Engineer: The target is the peptidoglycan L-alanyl-D-glutamate endopeptidase CwlK from Bacillus subtilis: EWHSQNALQDMPVPSDLHPIVKQNADALKAAAANKGIDVVITEGFRSFKEQDELYKQGRTKKGNIVTYARGGESYHNYGLAIDFALQKKDGSIIWDMEYDGNQNGKSDWLEVVEIAKTLGFEWGGDWKRFKDYPHLEMIPN

The starting antibody Fv, numbered sequentially along its heavy (H:) and light (L:) chains, is: VH: QVQLVQSGAEVKKPGASVKVSCKAFGYTPGKPLIHWVRQAPGQGLEWVGWIHFQKGKTRYAQKFQGRVTMTRDTSISTAYMELSRLRSDDTAVYYCARADLGPVEVMESWGQGTMVTVSS VL: DIQMTQSPSSVSASVGDRVTIACQASQYIDDDLNWYQQRPGKAPQLLIYKASTLQSGVPSRFSGSGSGTDFTLTINSLQPEDFATYYCQQDYSDDYTFGGGTKLEIK

Modelled complex:
Amino acid sequence: EWHSQNALQDMPVPSDLHPIVKQNADALKAAAANKGIDVVITEGFRSFKEQDELYKQGRTKKGNIVTYARGGESYHNYGLAIDFALQKKDGSIIWDMEYDGNQNGKSDWLEVVEIAKTLGFEWGGDWKRFKDYPHLEMIPN
Amino acid sequence: QVQLVQSGAEVKKPGASVKVSCKAFGYTPGKPLIHWVRQAPGQGLEWVGWIHFQKGKTRYAQKFQGRVTMTRDTSISTAYMELSRLRSDDTAVYYCARADLGPVEVMESWGQGTMVTVSS
Amino acid sequence: DIQMTQSPSSVSASVGDRVTIACQASQYIDDDLNWYQQRPGKAPQLLIYKASTLQSGVPSRFSGSGSGTDFTLTINSLQPEDFATYYCQQDYSDDYTFGGGTKLEIK
């Protein structure tokens, strides 16, 4: 019989993205670039401690609430998730899912998602409830 | 695997309230909805509602609006369902079940059930 | 609410038989239909989701089909452990509903 905290104590503590997730994040950026789309990873690995600090924002620390997950409750804490956005050539960040920067009549965001799915990522925009459009995760079998 | 363990059986009089707990154990990264489903003796399954475990947002079946309150304590990985103004036809086994947000959000893991008996 | 009607309410069968259980929704639910098995005294267990996808660990003798409003669960070559009550459940709407159940009994 396991508590979630006990199960996590028995695993190696992650300090970075899972190697396969890192490899596929790099492949995603490269494949998108071949289509004229610049992808930036806006969130990658986040430690349990960093997650707990982020959780405090808008509760015990000033700022807007930006997460509802405590340390160990997010796939980012296990190196299994990344968040992305688009980037213009001038370096500005694009969050607009309608943006068509490569001018092929298709959403750049959705083209990135298509590549990500081919690489084995699951997309938060496909979730039935509480969609998370920047979110990509990869849960190894 | 997530294991859900519920609080023990309760015997209540009509008009009272009951609060059932559901504690999660095991490796559980994810975005859980905790569902509550009840089953009167010899009867089928009836959905009561869900709570988004991390956000605390709830949705209740219309039949239970105004009588049910679902809460959670994220620090101890526990969800609660409280049913007030109990009547004899609330006698049932109450199950919690976890569904993770995703493209498919199904109740994969179930608690063992909590028998709530309401009798005069 | 979307009403889910199961038929038959009970069925008697022998080990090795093929059994089909029907579930009908009162309105269109795409393929947002799940099947659960409940053995006596136990919590329900997920068998099938999205009408036809077997949950991990579920034997291949179970299959599901259908879309829209009409769905079936089929059990080929019944085994002793399959004698249980089966429930369909829709998650198309935010107000989930279950069918009334089909009790599968040994003949």
């Amino acid at each position: 019989e396991w508590h979630s905290q006990n199960a996590l104590q028995d695993m190696p503590v992650p300090s970075d993205l899972h190697p396969i997730v890192k490899q596929n994040a790099d492949a995603l950026k490269a494949a998108a670039a071949n289509k004229g789309i610049d992808v930036v990873i806006t969130e990658g690995f986040r430690s349990f401690k960093e997650q707990d600090e982020l959780y405090k924002q808008g509760r015990t620390k000033k700022g807007n609430i930006v997460t509802y997950a405590r340390g160990g409750e997010s796939y980012h804490n296990y190196g299994l998730a990344i968040d992305f956005a688009l980037q213009k050539k001038d370096g500005s960040i694009i969050w607009d899912m309608e943006y068509d920067g490569n001018q092929n009549g298709k959403s750049d965001w959705l083209e990135v998602v298509e590549i990500a799915k081919t690489l084995g990522f699951e997309w938060g925009g496909d979730w039935k409830r509480f969609k998370d459009y920047p979110h990509l995760e990869m849960i190894p079998n | 695997q997530v294991q859900l363990v519920q609080s023990g059986a309760e015997v209540k009089k009509p008009g009272a309230s009951v609060k059932v707990s559901c504690k999660a154990f095991g490796y559980t990264p994810g975005k859980p909805l905790i569902h509550w489903v009840r089953q009167a003796p010899g009867q089928g399954l009836e959905w009561v509602g869900w709570i988004h475990f991390q956000k605390g947002k709830t949705r209740y079946a219309q039949k239970f609006q105004g009588r049910v309150t679902m809460t959670r304590d994220t620090s101890i990985s526990t969800a609660y369902m409280e049913l007030s103004r109990l009547r004899s036809d609330d006698t049932a086994v109450y199950y919690c079940a976890r569904a993770d947000l995703g493209p498919v959000e199904v109740m994969e893991s179930w608690g063992q059930g909590t028998m709530v008996t309401v009798s005069s | 609410d979307i009403q889910m009607t199961q038929s038959p309410s009970s069925v008697s069968a022998s080990v090795g038989d093929r059994v089909t259980i029907a579930c009908q929704a009162s309105q269109y639910i795409d393929d947002d239909l799940n099947w659960y098995q409940q053995r006596p005294g136990k919590a329900p267990q997920l068998l099938i989701y999205k009408a036809s996808t077997l949950q991990s660990g579920v034997p291949s003798r179970f299959s599901g089909s259908g879309s829209g409003t009409d769905f079936t669960l089929t059990i080929n070559s019944l085994q002793p452990e399959d004698f249980a009550t089966y429930y369909c459940q829709q998650d198309y709407s935010d107000d989930y509903t279950f069918g009334g159940g089909t009790k599968l009994e040994i003949k």

Analyst: All structures and effects on binding here are model predictions, not measurements.

Engineer: What do H:p.Trp50Ser and L:p.Asp32Glu do?

Analyst: The starting design cannot be placed reliably on the target, so neither old residue has known contacts. The predicted effect is negative. The candidate cannot be placed either, leaving the reason unclear.

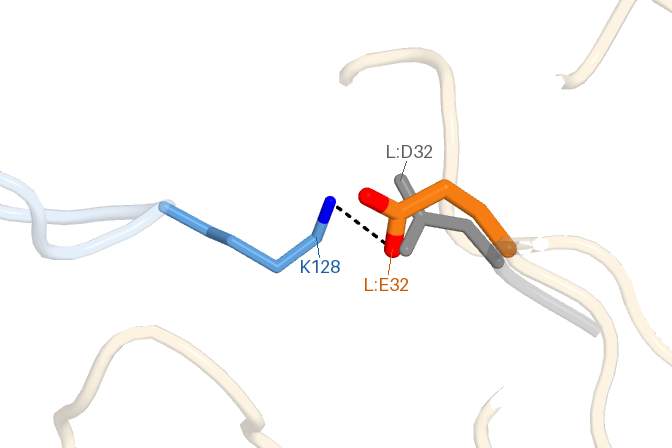
L:p.Asp32Glu near target Lys128, with the old binder laid onto the new pose, the old side chain gray, the new orange and the target blue. Only one of the repeated predictions is pictured each time, with dashes for its possible hydrogen bonds; the discussion ignores those that don't recur across predictions.

Engineer: What about H:p.Thr28Ile and H:p.Lys31Arg in CDR-H1?

Analyst: Again, the old contacts are unknown. The pair is computed to be favorable and becomes the baseline. A defined pose emerges, with H:Arg31 lying against target Trp127 and forming a salt bridge with target Glu137. H:Ile28 has no lasting contact, so arginine's reach may matter more, though neither mutation is tested alone.

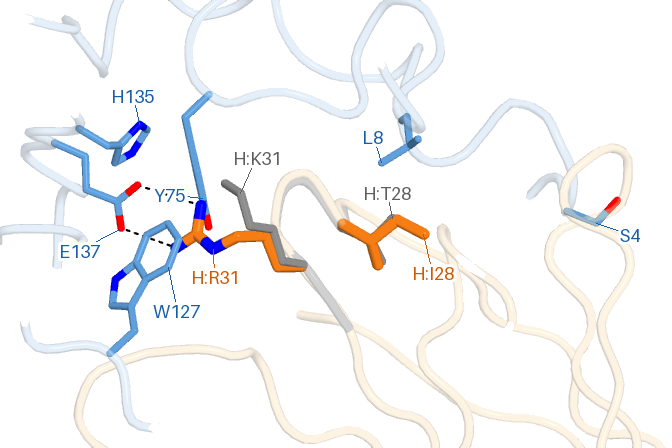
H:p.Lys31Arg and H:p.Thr28Ile, with target Leu8, Tyr75, Trp127 and Glu137.

Engineer: And H:p.Gln54Asn with H:p.Lys55Ile in CDR-H2?

Analyst: Both old residues rest against target Tyr68. Predicted affinity is lower, and the pose becomes uncertain. The shorter asparagine might reach that ring less well, but the two effects cannot be separated.

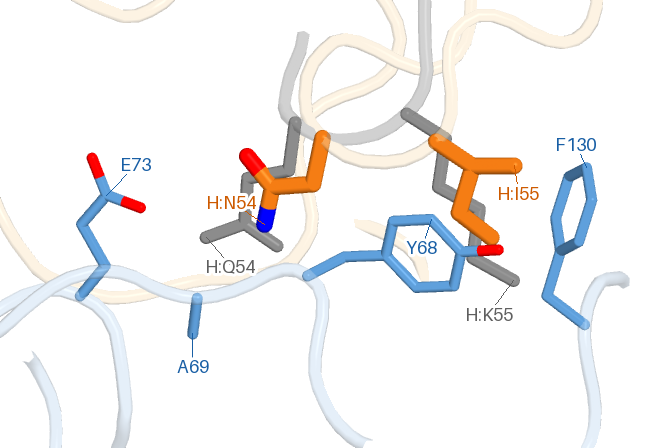
H:p.Gln54Asn and H:p.Lys55Ile, with target Tyr68, Ala69, Glu73 and Phe130.

Engineer: How do H:p.Gln54Val, H:p.Gly102Trp and H:p.Glu105Tyr fare?

Analyst: H:Gln54 touches target Tyr68. In CDR-H3, H:Gly102 hydrogen-bonds to target Lys128, backbone to backbone, while H:Glu105 contacts that lysine and pairs with target Arg129. The combination is predicted to be very harmful, and no reliable pose remains. Bulky rings may crowd the loop, and tyrosine cannot replace the negative charge.

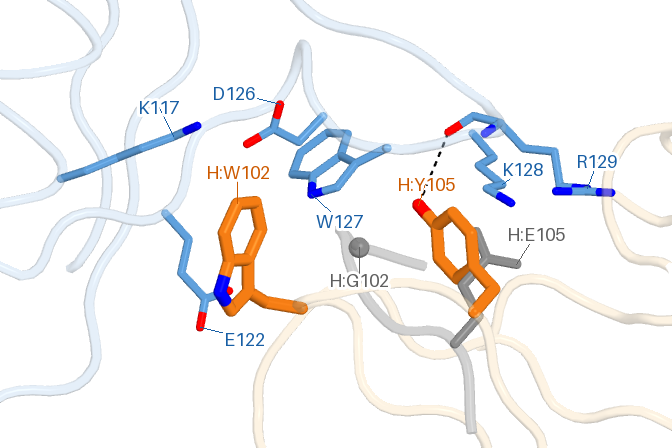
H:p.Glu105Tyr and H:p.Gly102Trp, with target Asp126, Trp127, Lys128 and Arg129.

Engineer: What about H:p.Gly26Leu, H:p.Gly30His and H:p.Gly102Val?

Analyst: H:Gly26 has no stable partner, but H:Gly30 and H:Gly102 bond to the backbones of target Glu73 and Lys128, respectively. This candidate is expected to be a much weaker binder. Its placement is uncertain, perhaps because added side chains obstruct the close backbone approach that glycine allows.

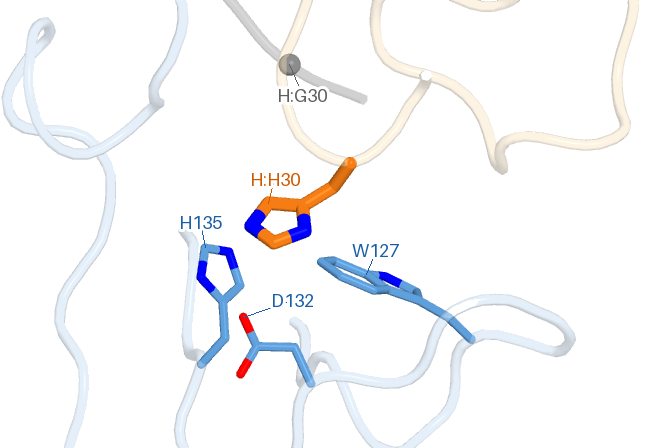
H:p.Gly30His, with target Trp127, Asp132 and His135 and the old binder laid onto the new pose.

Engineer: And H:p.Pro32Tyr, H:p.Lys55Ile and H:p.Glu105Asp?

Analyst: H:Pro32 makes no lasting contact, H:Lys55 touches target Tyr68, and H:Glu105 meets target Lys128 and Arg129. The predicted effect is positive, making this the baseline. H:Tyr32 also lacks a partner, H:Ile55 contacts both target Tyr68 and Phe130, and H:Asp105 keeps the salt bridge to target Arg129. That arginine now lies against L:Tyr96 instead of H:Trp50 and H:Leu101, while H:Arg31 switches from target Glu137 to Asp132. A hydrophobic side chain beside the rings and a shorter acid may both contribute.

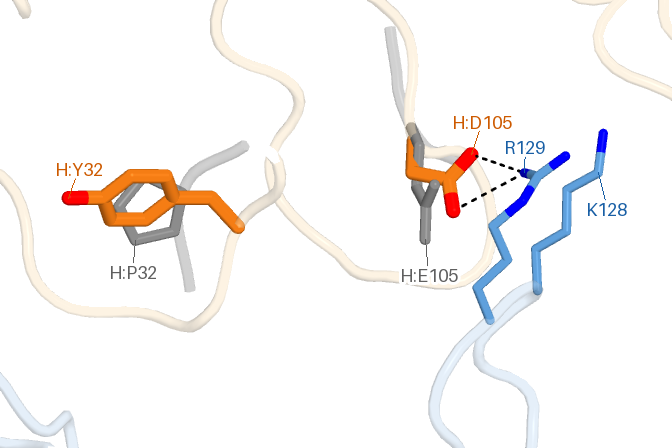
H:p.Glu105Asp and H:p.Pro32Tyr, with target Lys128 and Arg129.

Engineer: What happens with H:p.Pro29Met and H:p.Asp105Trp?

Analyst: H:Pro29 nestles against target Ser74, Tyr75 and Tyr78, its backbone bonding to target Tyr75, and H:Asp105 pairs with target Arg129. The candidate is computed to be highly unfavorable and has no dependable pose. Losing both proline's rigid fit and the salt bridge is a plausible cause.

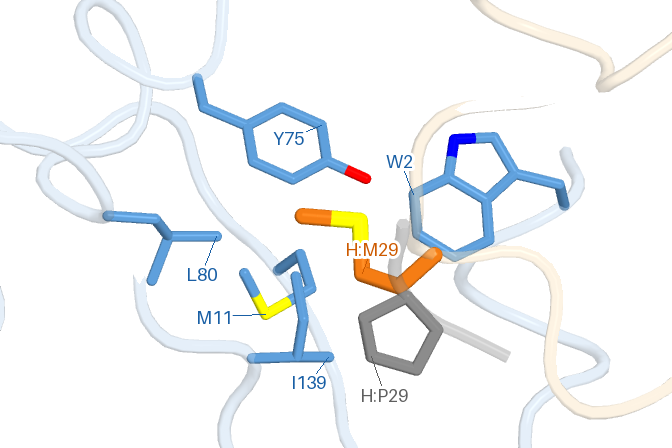
H:p.Pro29Met, with target Trp2, Met11, Tyr75 and Leu80 and the old binder laid onto the new pose.

Engineer: How about H:p.Arg31Pro with H:p.Asp105Glu?

Analyst: H:Arg31 engages target Trp127 and Asp132, and H:Asp105 engages target Lys128 and Arg129. Predicted affinity is lower. H:Pro31 retains only the tryptophan contact. H:Glu105 keeps its salt bridge and adds a bond to target Arg129's backbone, but L:Asp32 loses its bridge to target Lys128. The lost charge pairs may outweigh the gain.

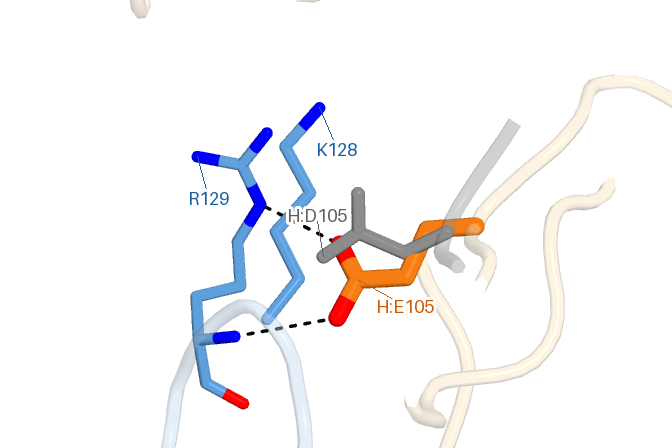
H:p.Asp105Glu, with target Lys128 and Arg129.

Engineer: And H:p.Asp105Glu with L:p.Tyr96Phe in CDR-L3?

Analyst: Both old residues hold target Arg129, the aspartate by charge and the tyrosine by packing and a hydrogen bond. The pair is predicted to be harmful. H:Glu105 adds bonds to the target backbone, but L:Phe96 loses the hydrogen bond and H:Arg31 sits less snugly against target Asp132. The longer acid may shift the fit, though the contacts do not settle it.

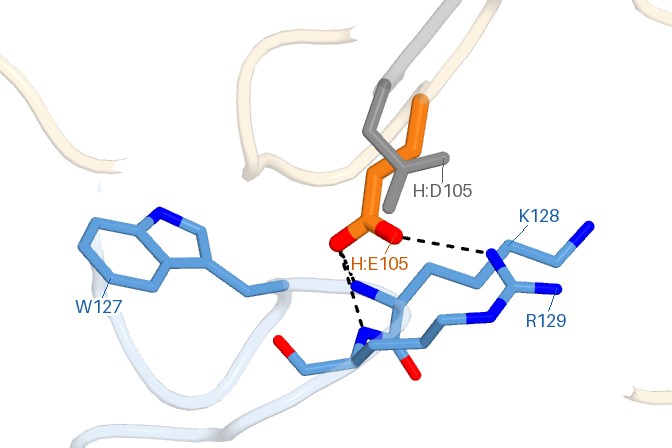
H:p.Asp105Glu, with target Trp127, Lys128 and Arg129.

Engineer: What do H:p.Arg31Ile and H:p.Leu33Phe do?

Analyst: H:Arg31 contacts target Trp127 and Asp132, while H:Leu33 only grazes target Arg129 and Phe130. The predicted effect is strongly negative, with no trustworthy pose. Branched isoleucine may fit poorly, or the new ring may lack room.

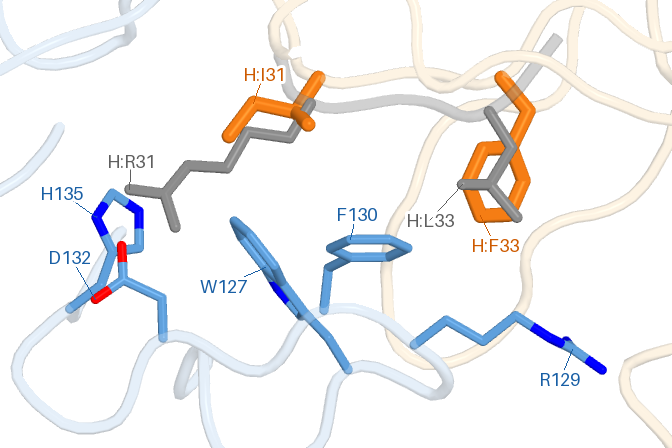
H:p.Arg31Ile and H:p.Leu33Phe, with target Trp127, Arg129, Phe130 and Asp132.

Engineer: What about H:p.Arg31Lys, H:p.Gln54His and H:p.Pro103Gly?

Analyst: H:Arg31 pairs with target Asp132 and, like H:Pro103, touches target Trp127; H:Gln54 now just brushes target Tyr68. Predicted affinity is far lower, and the placement is unresolved. Glycine may loosen CDR-H3, and lysine lacks arginine's flat packing surface, but neither effect is isolated.

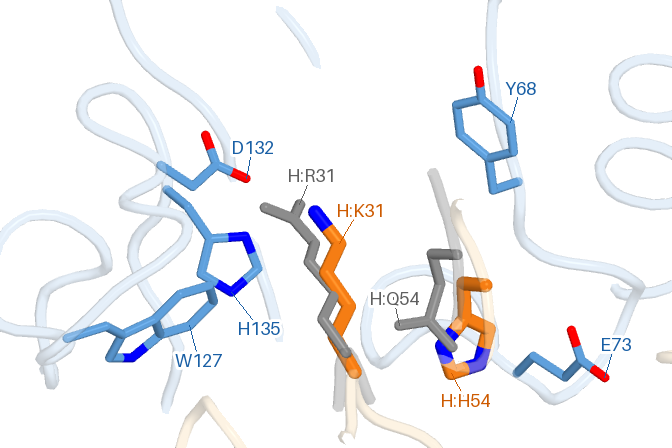
H:p.Arg31Lys and H:p.Gln54His, with target Tyr68, Trp127 and Asp132.

Engineer: And H:p.Ile55Lys, H:p.Asp105Glu and L:p.Tyr96Phe?

Analyst: H:Ile55 lies against target Tyr68 and Phe130, and the other two hold target Arg129. This is computed to be unfavorable. H:Lys55 keeps only the tyrosine contact and L:Phe96 loses the hydrogen bond. H:Glu105 again adds bonds to the target backbone, apparently without compensating.

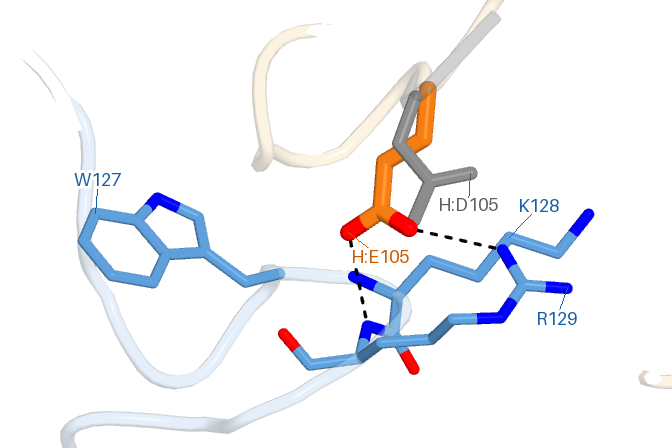
H:p.Asp105Glu beside target Trp127, Lys128 and Arg129.

Engineer: How do H:p.Arg31Phe and L:p.Tyr96Phe fare?

Analyst: H:Arg31 touches target Trp127 and pairs with target Asp132, while L:Tyr96 hydrogen-bonds to target Arg129. The candidate is expected to be a stronger binder and becomes the baseline. H:Phe31 settles against target Tyr68 and Ala69, L:Phe96 stays against target Arg129, and H:Ile55 leaves target Phe130. The new aromatic packing may outweigh the lost polar bonds, though neither mutation appears alone.

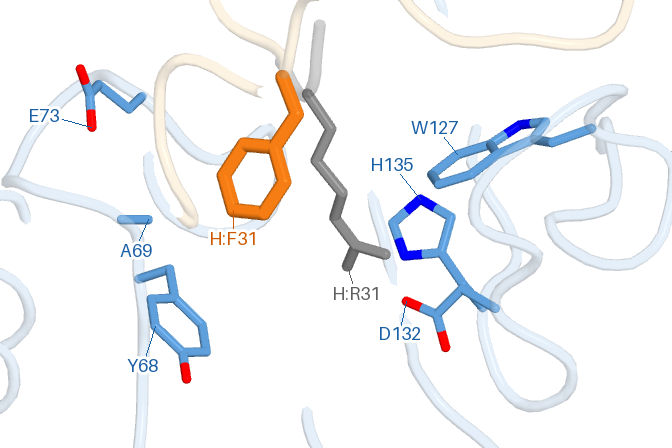
H:p.Arg31Phe, with target Tyr68, Ala69, Trp127 and Asp132.

Engineer: What about H:p.Gly102Val with H:p.Pro103Asp?

Analyst: H:Gly102 bonds to target Lys128's backbone, and H:Pro103 rests on target Trp127. The pair is predicted to be very harmful, leaving no clear pose. Valine may distort the loop, and aspartate is probably a poor partner for the tryptophan ring.

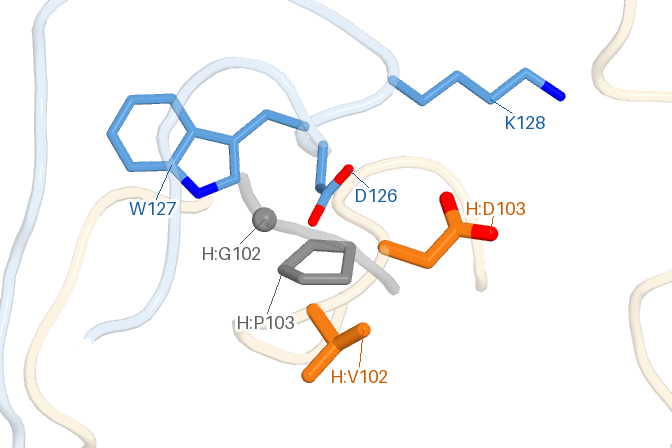
H:p.Pro103Asp and H:p.Gly102Val, with target Asp126, Trp127 and Lys128.

Engineer: Which design is best overall?

Analyst: The one carrying H:p.Thr28Ile, H:p.Lys31Phe, H:p.Pro32Tyr, H:p.Lys55Ile, H:p.Glu105Asp and L:p.Tyr96Phe. Its predicted affinity is far higher than the starting design's, and its interface is modelled with confidence: VH: QVQLVQSGAEVKKPGASVKVSCKAFGYIPGFYLIHWVRQAPGQGLEWVGWIHFQIGKTRYAQKFQGRVTMTRDTSISTAYMELSRLRSDDTAVYYCARADLGPVDVMESWGQGTMVTVSS VL: DIQMTQSPSSVSASVGDRVTIACQASQYIDDDLNWYQQRPGKAPQLLIYKASTLQSGVPSRFSGSGSGTDFTLTINSLQPEDFATYYCQQDYSDDFTFGGGTKLEIK

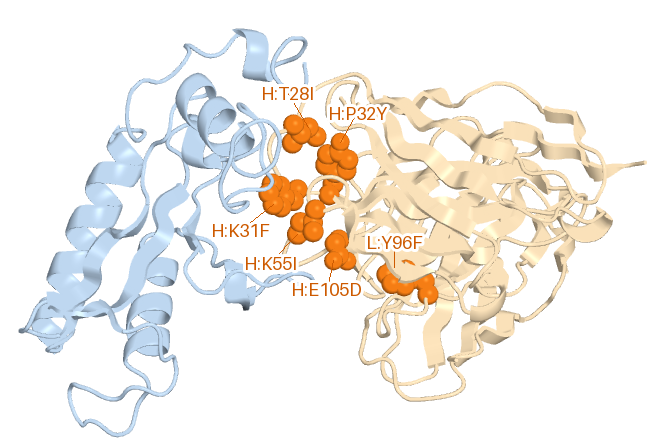
The final complex, with the target pale blue, the binder pale orange and side chains that differ from the start as orange spheres.

Engineer: What does this target want from a binder?

Analyst: The predictions favor acids around its basic loop: L:Asp32 and L:Asp91 for target Lys128, and H:Asp105 and L:Asp94 for target Arg129, with the L:Phe96 ring alongside. They favor largely hydrophobic cover for its aromatic residues: H:Pro29 on target Tyr75 and Tyr78, H:Phe31 and H:Ile55 beside H:Gln54 on target Tyr68, H:Pro103 on target Trp127, and H:Trp50, H:His52 and H:Leu101 on target Phe130. H:Gly30 and H:Gly102 supply backbone hydrogen bonds, and framework H:Thr74 bonds to target Tyr55 and Arg70.

They disfavor replacing those glycines or prolines, enlarging H:Leu33, or exchanging H:Asp105 for glutamate or a ring. Because every candidate combines mutations, each single-position preference remains an inference.